The target was a GAF domain-containing protein from an Acidobacteriota bacterium, possibly a single domain of it.

Target sequence: MFPYQHRKPYMQRVEMALHEMMAVEIEAVRSELIRLVASPHVSLVEFTNSAIAYWTKWLGVDRIFVCDMQNGDIVAGWNTGKNIIRMQDWDPSYVPLNDDQTLQAALESDELIQSPVDGVGTDLAFSISLADGNKWLFVFDQTDTARTFSPVDMAYVGLVRDLIELKSRIVT

The binder was a 68-residue minibinder, with this starting sequence: MTIKEQIRQGAEEVQEEAAKKPGSLSQIAYVLLSEVKESLEEVPDSDAEAFELLEKLAIEALREVFRR

The two are predicted to dock like this:
Amino acid sequence: MFPYQHRKPYMQRVEMALHEMMAVEIEAVRSELIRLVASPHVSLVEFTNSAIAYWTKWLGVDRIFVCDMQNGDIVAGWNTGKNIIRMQDWDPSYVPLNDDQTLQAALESDELIQSPVDGVGTDLAFSISLADGNKWLFVFDQTDTARTFSPVDMAYVGLVRDLIELKSRIVT
Amino acid sequence: MTIKEQIRQGAEEVQEEAAKKPGSLSQIAYVLLSEVKESLEEVPDSDAEAFELLEKLAIEALREVFRR
């Protein structure tokens, strides 16, 4: 009767194609990362840098950094076009740890925490507990455009997070 | 500019943005999906060819986004 009913099959097929393409991408990421988890030649830091590359492809955020909470060092990171592997590679203008409510919530929870930043950006954060009781804090910054990370984005980040945590337990 | 030409131009713009900025698959895909929905609302009910073209070009654009 109405235009929407006539158009609905077309929209549904496009949506289905998108979901199928997303599922294929997620499965490819899962398969590759599982291989790297199992590899004795890939360190936790090397694995984490591989994970960052997948995140930058999927999410398109401006900056990712990983902080060792025991000493405050940046152990891995990326910002637009540049991997940041060690503290000496870190640009001081990117101050990662201050009294941020999002970061505190991420350290106190097993959940992925999403929070808007002053109307101009969005942070996504979580932490993992390493086998020795130390924590690594992961922070994703979108600073130039407000956005919402979708449930699929959150599931994608969570899958990779769980694999990093698993890798940390496979200590050599 | 016809609806078909608008759809083609939009798909080309999405492909160009994906080629320029790695790591934004999720954002580009959802923006494209929103544009498809808006374009579907503008197609006259009598223009079955436009509906079919919109679907085809949208799926092709999505494939290119995920192929990079």
């Amino acid at each position: 009767m109405f235009p929407y009913q006539h158009r609905k099959p077309y929209m549904q097929r496009v949506e289905m194609a998108l979901h199928e393409m997303m599922a294929v991408e997620i499965e490819a990421v899962r398969s590759e990362l599982i291989r790297l988890v199992a590899s004795p030649h890939v360190s936790l830091v090397e694995f984490t840098n591989s994970a960052i590359a997948y995140w930058t492809k999927w999410l398109g955020v401006d900056r990712i950094f990983v902080c060792d909470m025991q000493n405050g060092d940046i152990v891995a990171g990326w910002n637009t076009g540049k991997n940041i592997i060690r503290m000496q590679d870190w640009d001081p203008s990117y101050v990662p740890l201050n009294d941020d409510q999002t970061l505190q919530a991420a350290l106190e929870s097993d959940e992925l925490i999403q929070s808007p930043v002053d109307g101009v950006g969005t942070d996504l954060a979580f932490s993992i507990s390493l086998a020795d009781g130390n924590k690594w804090l992961f922070v994703f910054d979108q600073t130039d455009t407000a956005r919402t990370f979708s449930p699929v984005d959150m599931a994608y980040v969570g899958l990779v997070r769980d694999l990093i945590e698993l890798k940390s337990r496979i200590v050599t | 500019m016809t609806i078909k030409e608008q759809i083609r131009q939009g798909a080309e713009e999405v492909q160009e943005e994906a080629a320029k900025k790695p790591g934004s698959l999720s954002q580009i895909a959802y923006v494209l999906l929103s544009e498809v929905k808006e374009s579907l609302e503008e197609v006259p009910d009598s223009d079955a060819e436009a509906f079919e073209l919109l679907e085809k070009l949208a799926i092709e654009a999505l494939r290119e986004v995920f192929r990079r």

The site was largely helical. The target's Tyr10, Met11, Val14, Ala17, Leu18, Met21 and Met22 formed a hydrophobic stripe, with Arg7 and Arg13 toward one end and Trp58, Arg147, Ser150 and Asp153 toward the other. The binder met this surface with its second and third helices and adjoining loops. All structures and binding changes described here were computed from predicted interfaces, and none was measured.

## Trial 1: P44K

With P44K, the binder was predicted to hold the target far more loosely than the starting design. Its loop residue Pro44 had only grazed the target's Arg7, and the mutant could not be placed reliably. So slight a contact did not explain the loss, though proline's rigidity may have shaped the loop.

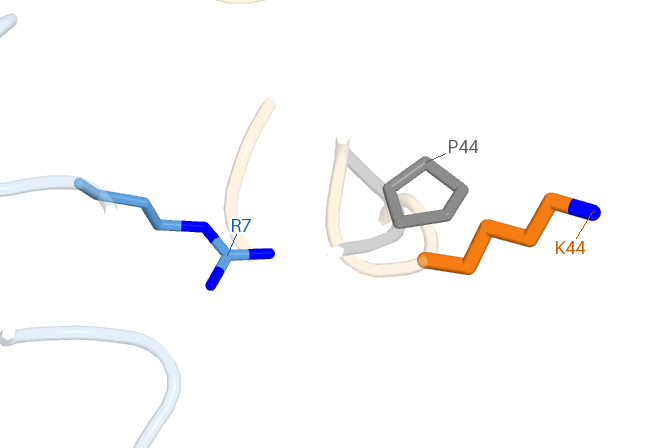
P44K beside the target's Arg7, with the old side chain gray, the new one orange and the target in blue. These views use one predicted model apiece and draw its polar contacts as dashes; some don't hold up in repeat predictions, and the text doesn't count them.

## Trial 2: E55I

E55I was expected to lower affinity sharply. Glu55, on the binder's third helix, had rested against the target's Tyr10, Arg13 and Val14 and formed a salt bridge with Arg13. No dependable binding mode emerged with isoleucine, suggesting that hydrophobic surface could not replace the charge pair.

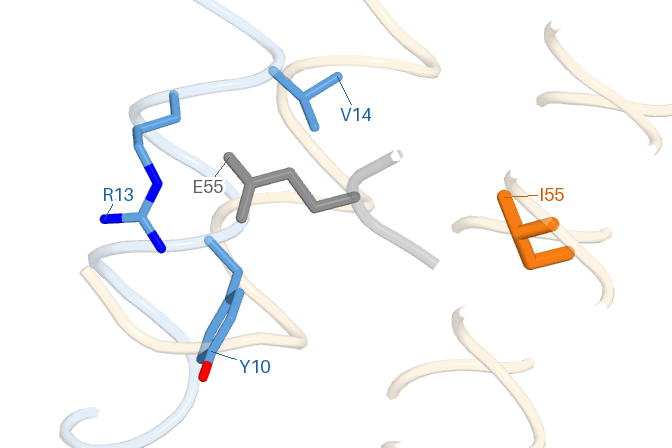
E55I with the target's Tyr10, Arg13 and Val14.

## Trial 3: A58R

A58R rendered the binder far less potent in predicted binding. Ala58, on its third helix, had sat against the target's Val14, and the mutant's position was uncertain. A long, charged side chain probably had no room at this close hydrophobic contact.

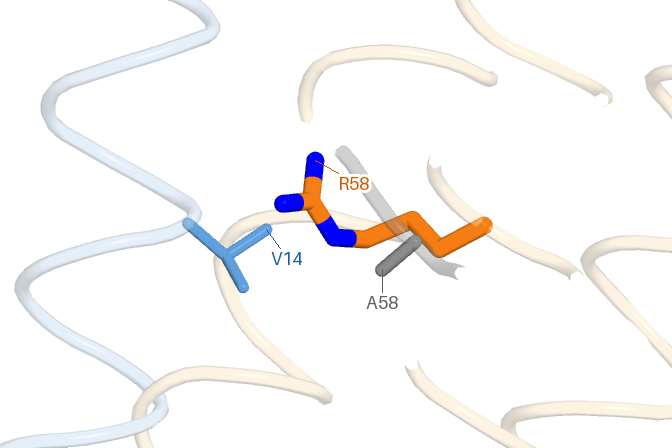
A58R with the target's Val14.

## Trial 4: V36I and L40Q

The binder with V36I and L40Q was predicted to bind much less avidly than the running best. On its second helix, Val36 had touched the target's Val14, while Leu40 had lain against the target's Arg7 and Met11 and hydrogen-bonded to Arg7 through its backbone. The mutant gave no trustworthy complex. Either added bulk at position 36 or added polarity at position 40 could have been responsible.

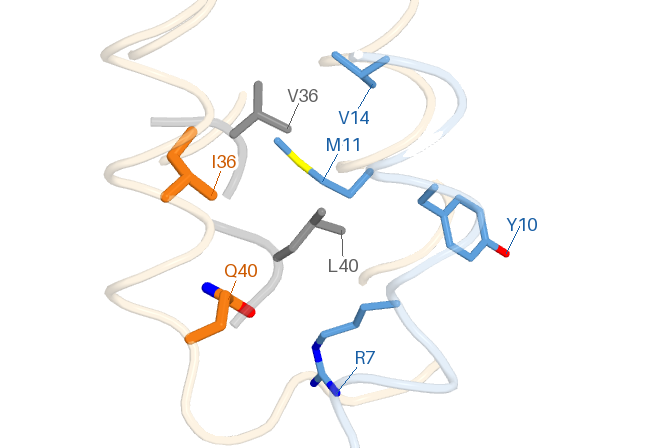
V36I and L40Q with the target's Arg7, Tyr10, Met11 and Val14.

## Trial 5: A29D and F51I

When A29D and F51I were applied, computed binding fell steeply. The binder's Ala29, on the second helix, had met the target's Leu18, and its Phe51, on the third, had leaned on the target's Arg7 and Tyr10. The new contacts could not be established. Burying a carboxylate and removing an aromatic face were both plausible costs, but neither was tested alone.

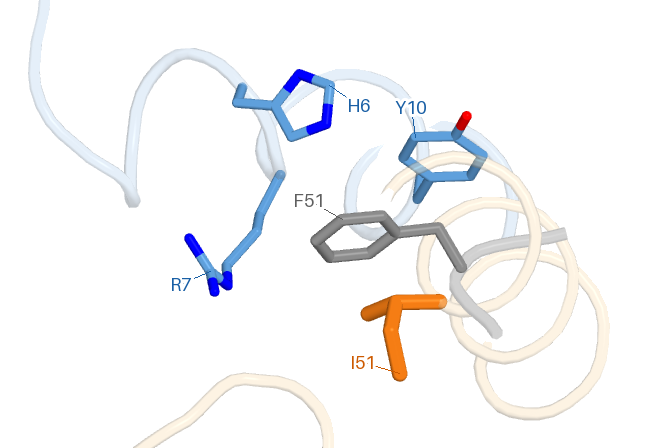
F51I with the target's His6, Arg7 and Tyr10.

## Trial 6: E55Y

The E55Y mutant was expected to bind far less avidly than the running best. It gave up the salt bridge from the binder's Glu55 to the target's Arg13 and found no convincing fit. An aromatic ring, even with the target's Tyr10 nearby, apparently could not stand in for the carboxylate.

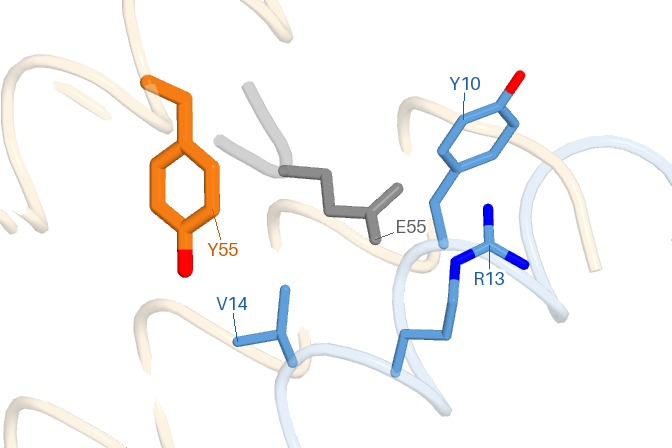
E55Y with the target's Tyr10, Arg13 and Val14.

## Trial 7: L33G

With L33G, modelled binding was much looser. Leu33, midway along the binder's second helix, had nestled among the target's Met11, Glu15 and Leu18, and the mutant had no reliable placement. Glycine probably left a cavity and may also have weakened the helix. The starting design remained the running best.

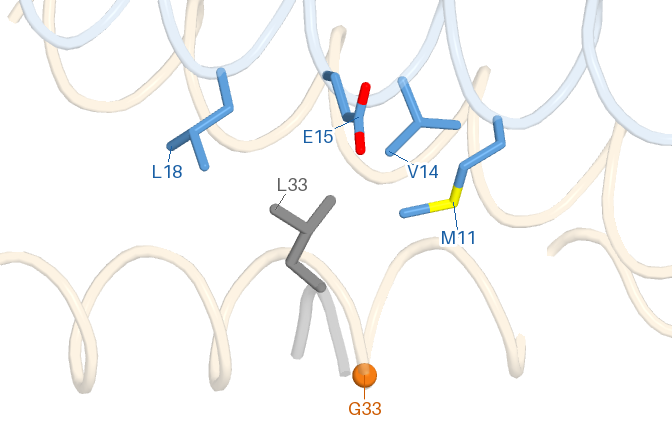
L33G with the target's Met11, Val14, Glu15 and Leu18.

## Trial 8: S26D and E35F

S26D and E35F together were expected to raise affinity, and both were carried forward. Ser26, early in the binder's second helix, had touched the target's Trp58, shared a backbone hydrogen bond with it, and hydrogen-bonded to the target's Asp153. Asp26 instead made a salt bridge with the target's Arg147 and a hydrogen bond to its Ser150, despite lying near the like charge of Asp153. Position 35, on the same helix, had no lasting target contact before or after.

Elsewhere, the binder's Leu25, Ile28 and Leu32 gained contacts with the target's Met22, Trp58 and Val14, respectively, while its Ser24 and Leu25 lost their hold on the target's Lys57. The new polar pairing and wider hydrophobic contact may have outweighed those losses, but neither mutation could be credited alone.

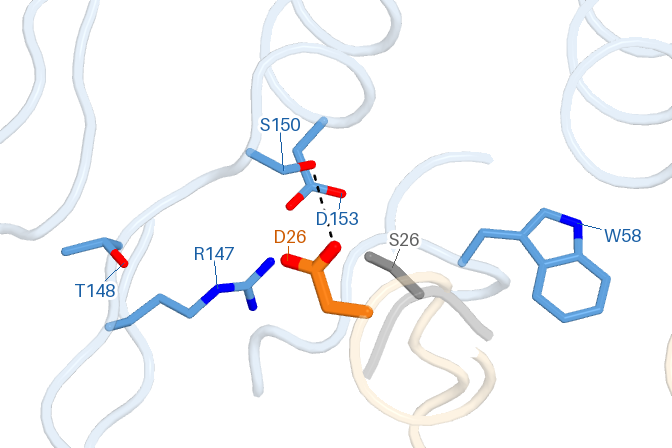
S26D with the target's Trp58, Arg147, Ser150 and Asp153.

## Trial 9: L25D

L25D left the binder far less potent in predicted binding than the new running best. Leu25, at the start of its second helix, had lain against the target's Met22 and Trp58, with a backbone hydrogen bond to Trp58. The mutant's binding mode was unresolved, plausibly because aspartate is costly to strip of water beside such nonpolar side chains.

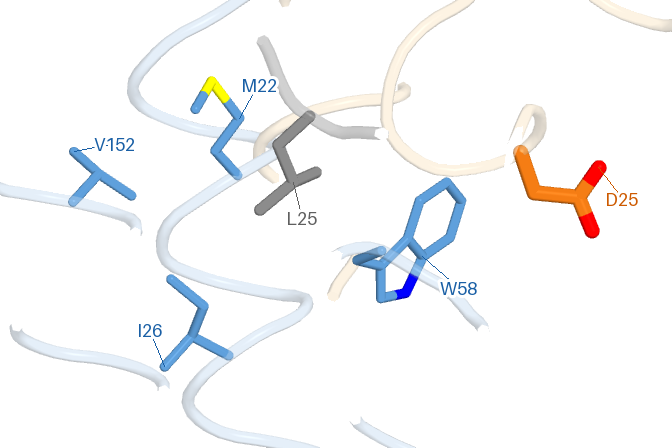
L25D with the target's Met22, Ile26, Trp58 and Val152.

## Trial 10: S24E

The binder with S24E was predicted to bind much less avidly than the running best. Its loop residue Ser24 had only brushed the target from Lys57 to Gly60, and no credible complex emerged with glutamate. Those light contacts left the loss unexplained, although a larger, charged residue might have crowded the target's backbone.

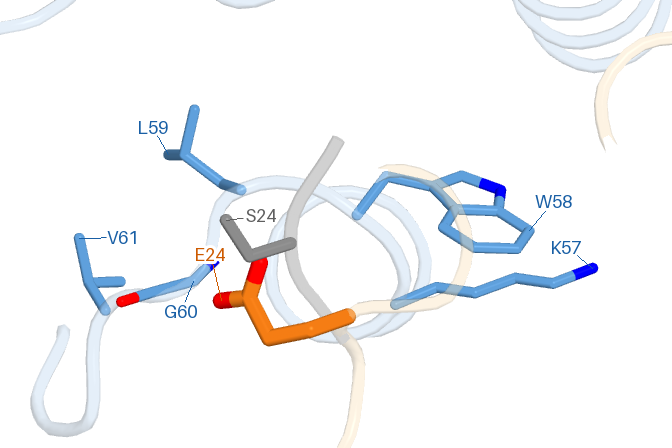
S24E with the target's Lys57, Trp58, Leu59 and Gly60.

## Trial 11: A48E

When A48E was applied, computed binding dropped heavily. Ala48, on the binder's third helix, had made only glancing contact with the target's Tyr10, and the mutant could not be positioned with confidence. The contacts offered no clear reason.

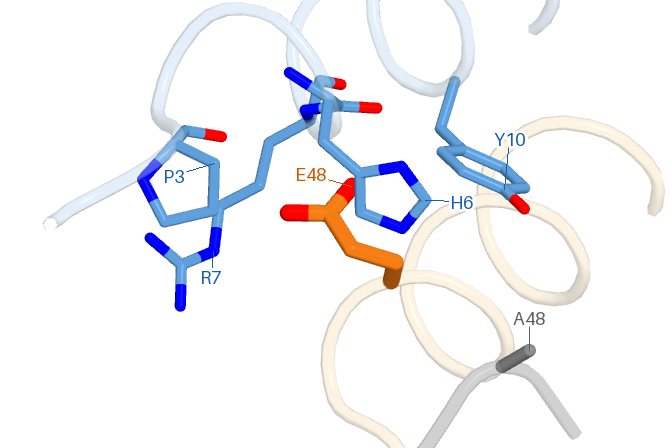
A48E with the target's Pro3, His6, Arg7 and Tyr10.

## Trial 12: A58I

The A58I mutant was expected to bind far less avidly than the running best. The binder's Ala58 had fitted against the target's Val14, whereas isoleucine gave no dependable arrangement. Since a hydrophobic replacement fared poorly just as arginine had, size seemed the likelier constraint.

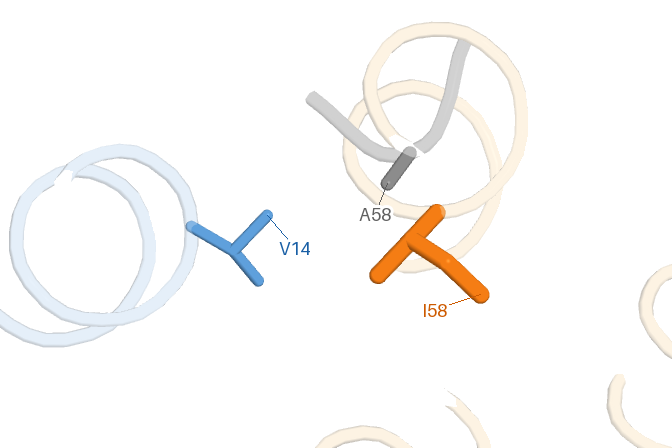
A58I with the target's Val14.

## Trial 13: E41D and E55D

With E41D and E55D, the binder was predicted to grip the target far more loosely. Its Glu41, on the second helix, had no persistent target contact, while its Glu55 had touched the target's Tyr10 and paired with Arg13. The mutant's contacts were uncertain. The shorter Asp55 may have fallen short of the arginine, or the aspartates may have destabilized their helices.

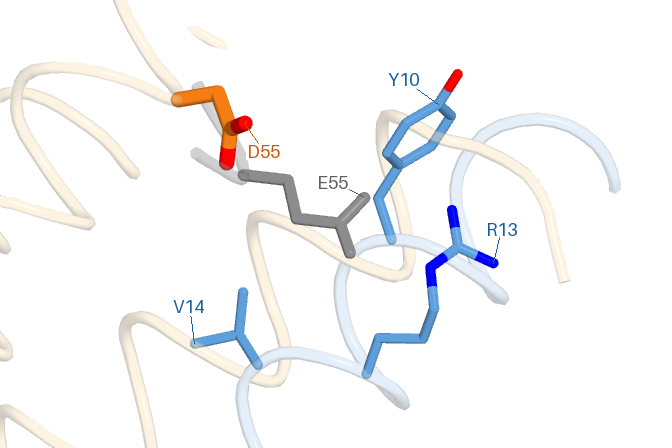
E55D with the target's Tyr10, Arg13 and Val14.

## Trial 14: V43N and D45E

V43N and D45E were expected to lower affinity greatly. Both binder loop residues had held the target's Arg7, Val43 by a backbone hydrogen bond and Asp45 by a salt bridge. The mutant kept the backbone groups and the charge yet lacked a reliable fit, suggesting that the loop's exact geometry mattered. Either mutation could have disturbed it.

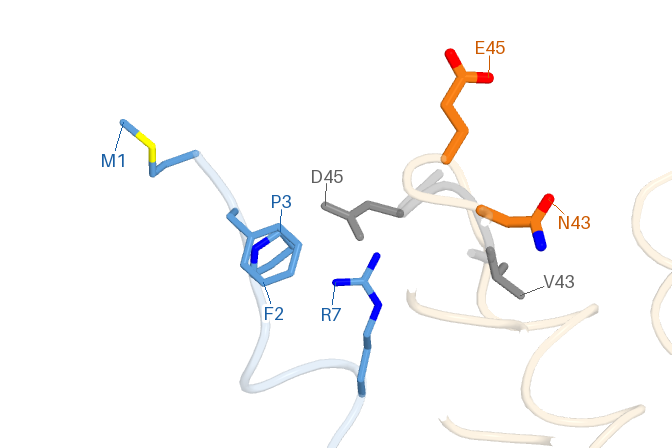
V43N and D45E with the target's Met1, Phe2, Pro3 and Arg7.

## Trial 15: E55K

E55K made the binder far less potent in modelled binding. It reversed the charge that had paired with the target's Arg13, and no convincing complex remained. Repulsion may have contributed, but the earlier neutral replacements suggested that losing glutamate was damaging enough.

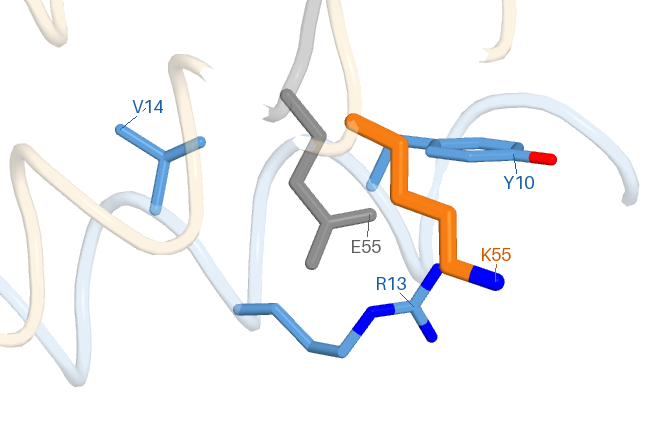
E55K with the target's Tyr10, Arg13 and Val14.

## Trial 16: L32R

The binder with L32R was predicted to bind much less avidly than the running best. Leu32, on its second helix, had rested on the target's Val14 since trial 8, and the mutant could not be placed securely. Arginine probably brought a charge too close to the hydrophobic stripe.

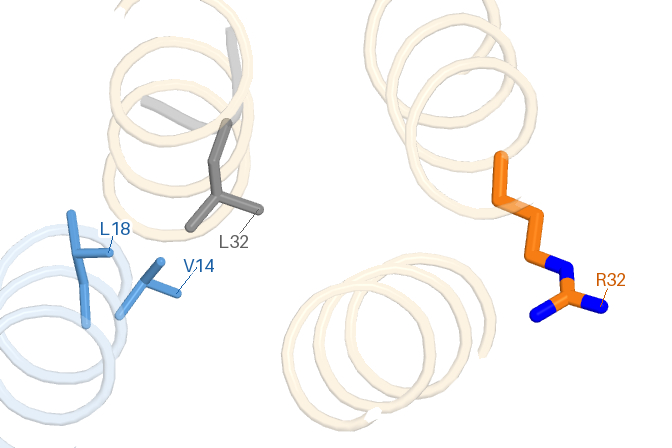
L32R with the target's Val14 and Leu18.

## Trial 17: K21R and E55A

When K21R and E55A were applied, computed binding fell sharply. The binder's loop residue Lys21 had scarcely reached the target's Lys82, whereas its Glu55 had engaged the target's Tyr10 and Arg13. The mutant's binding mode was unclear. Loss of the salt bridge would fit the other results at position 55, though a cost from K21R could not be excluded.

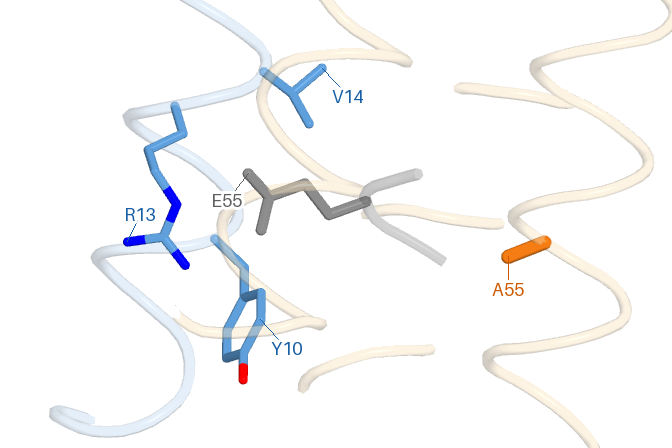
E55A with the target's Tyr10, Arg13 and Val14.

## Trial 18: L25A and F66I

The mutant carrying L25A and F66I was expected to bind far less avidly than the running best. The binder's Leu25 and its third-helix Phe66 had both touched the target's Met22 and Trp58, with Phe66 also reaching the target's Met21 and Glu25. No trustworthy fit remained. The two smaller side chains probably left this shared patch underfilled, but their effects were not separated.

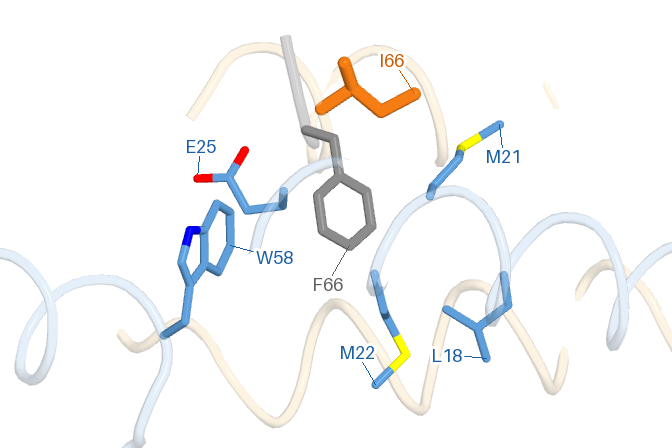
F66I with the target's Leu18, Met21, Met22, Glu25 and Trp58.

## Trial 19: S46D

With S46D, the binder was predicted to hold the target more tightly, and it became the running best. Position 46, in the loop before the binder's third helix, made no sustained target contact as either serine or aspartate. The changes appeared around the other loop, where the binder's Pro22 gained contact with the target's Gln142, and its Ser24 settled against the target's Trp58 and shared a backbone hydrogen bond with Leu59.

Meanwhile, the binder's Gly23 lost backbone hydrogen bonds to the target's Leu59 and Gly60, and its Leu25 left the target's Met22. No direct contact explained the gain, though Asp46 may have steadied the start of the third helix and altered how the binder sat.

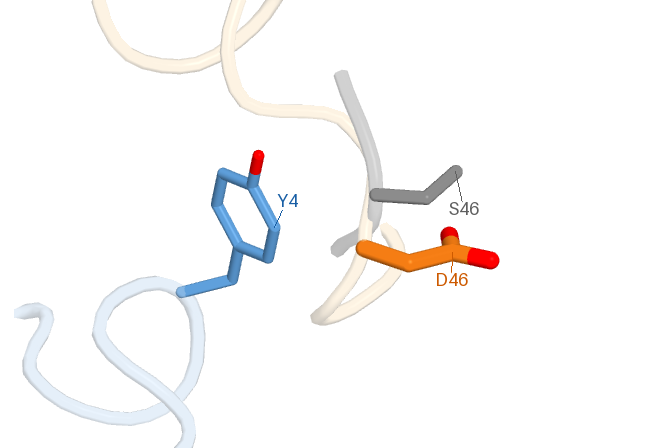
S46D with the target's Tyr4.

## The overall best design

The best design carried S26D, E35F and S46D. It was predicted to bind far better than the starting design, through a confidently modelled interface.

Final sequence: MTIKEQIRQGAEEVQEEAAKKPGSLDQIAYVLLSFVKESLEEVPDDDAEAFELLEKLAIEALREVFRR

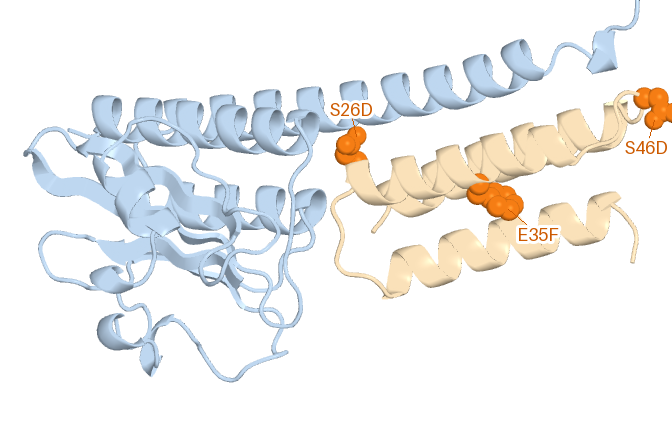
The whole final complex, with the target pale blue, the binder pale orange and the side chains changed by S26D, E35F and S46D as orange spheres.

## What the target wanted

The predictions favored a closely fitted hydrophobic face along the target's stripe, supplied by the binder's Ala29, Leu33, Val36, Leu40, Phe51, Ala58, Ile59, Leu62 and Phe66, with its Leu25 against the target's Trp58. Single mutations supported leucine at binder positions 25, 32 and 33 and a small residue at 58. Evidence for the others came only from contacts or paired mutations.

Around that face, the predictions favored precisely placed polar groups. The binder's Glu55 paired with the target's Arg13, and every variant that replaced it fared far worse. Its Asp45 and the backbone of its Leu40 and Val43 held the target's Arg7. At the other end, the binder's Asp26 hydrogen-bonded to the target's Ser150, but its salt bridge to Arg147 was absent from the final design, where the binder's Pro22 and Gln27 engaged that arginine.

The predictions argued against putting charge on the hydrophobic face, shrinking its large side chains or enlarging the binder's Ala58. They also favored keeping the binder's Ser24, Pro44 and Ala48, where even light contacts concealed a strong sensitivity to the mutations tried, and retaining its Asp46 along with Asp26 and Phe35 as a pair.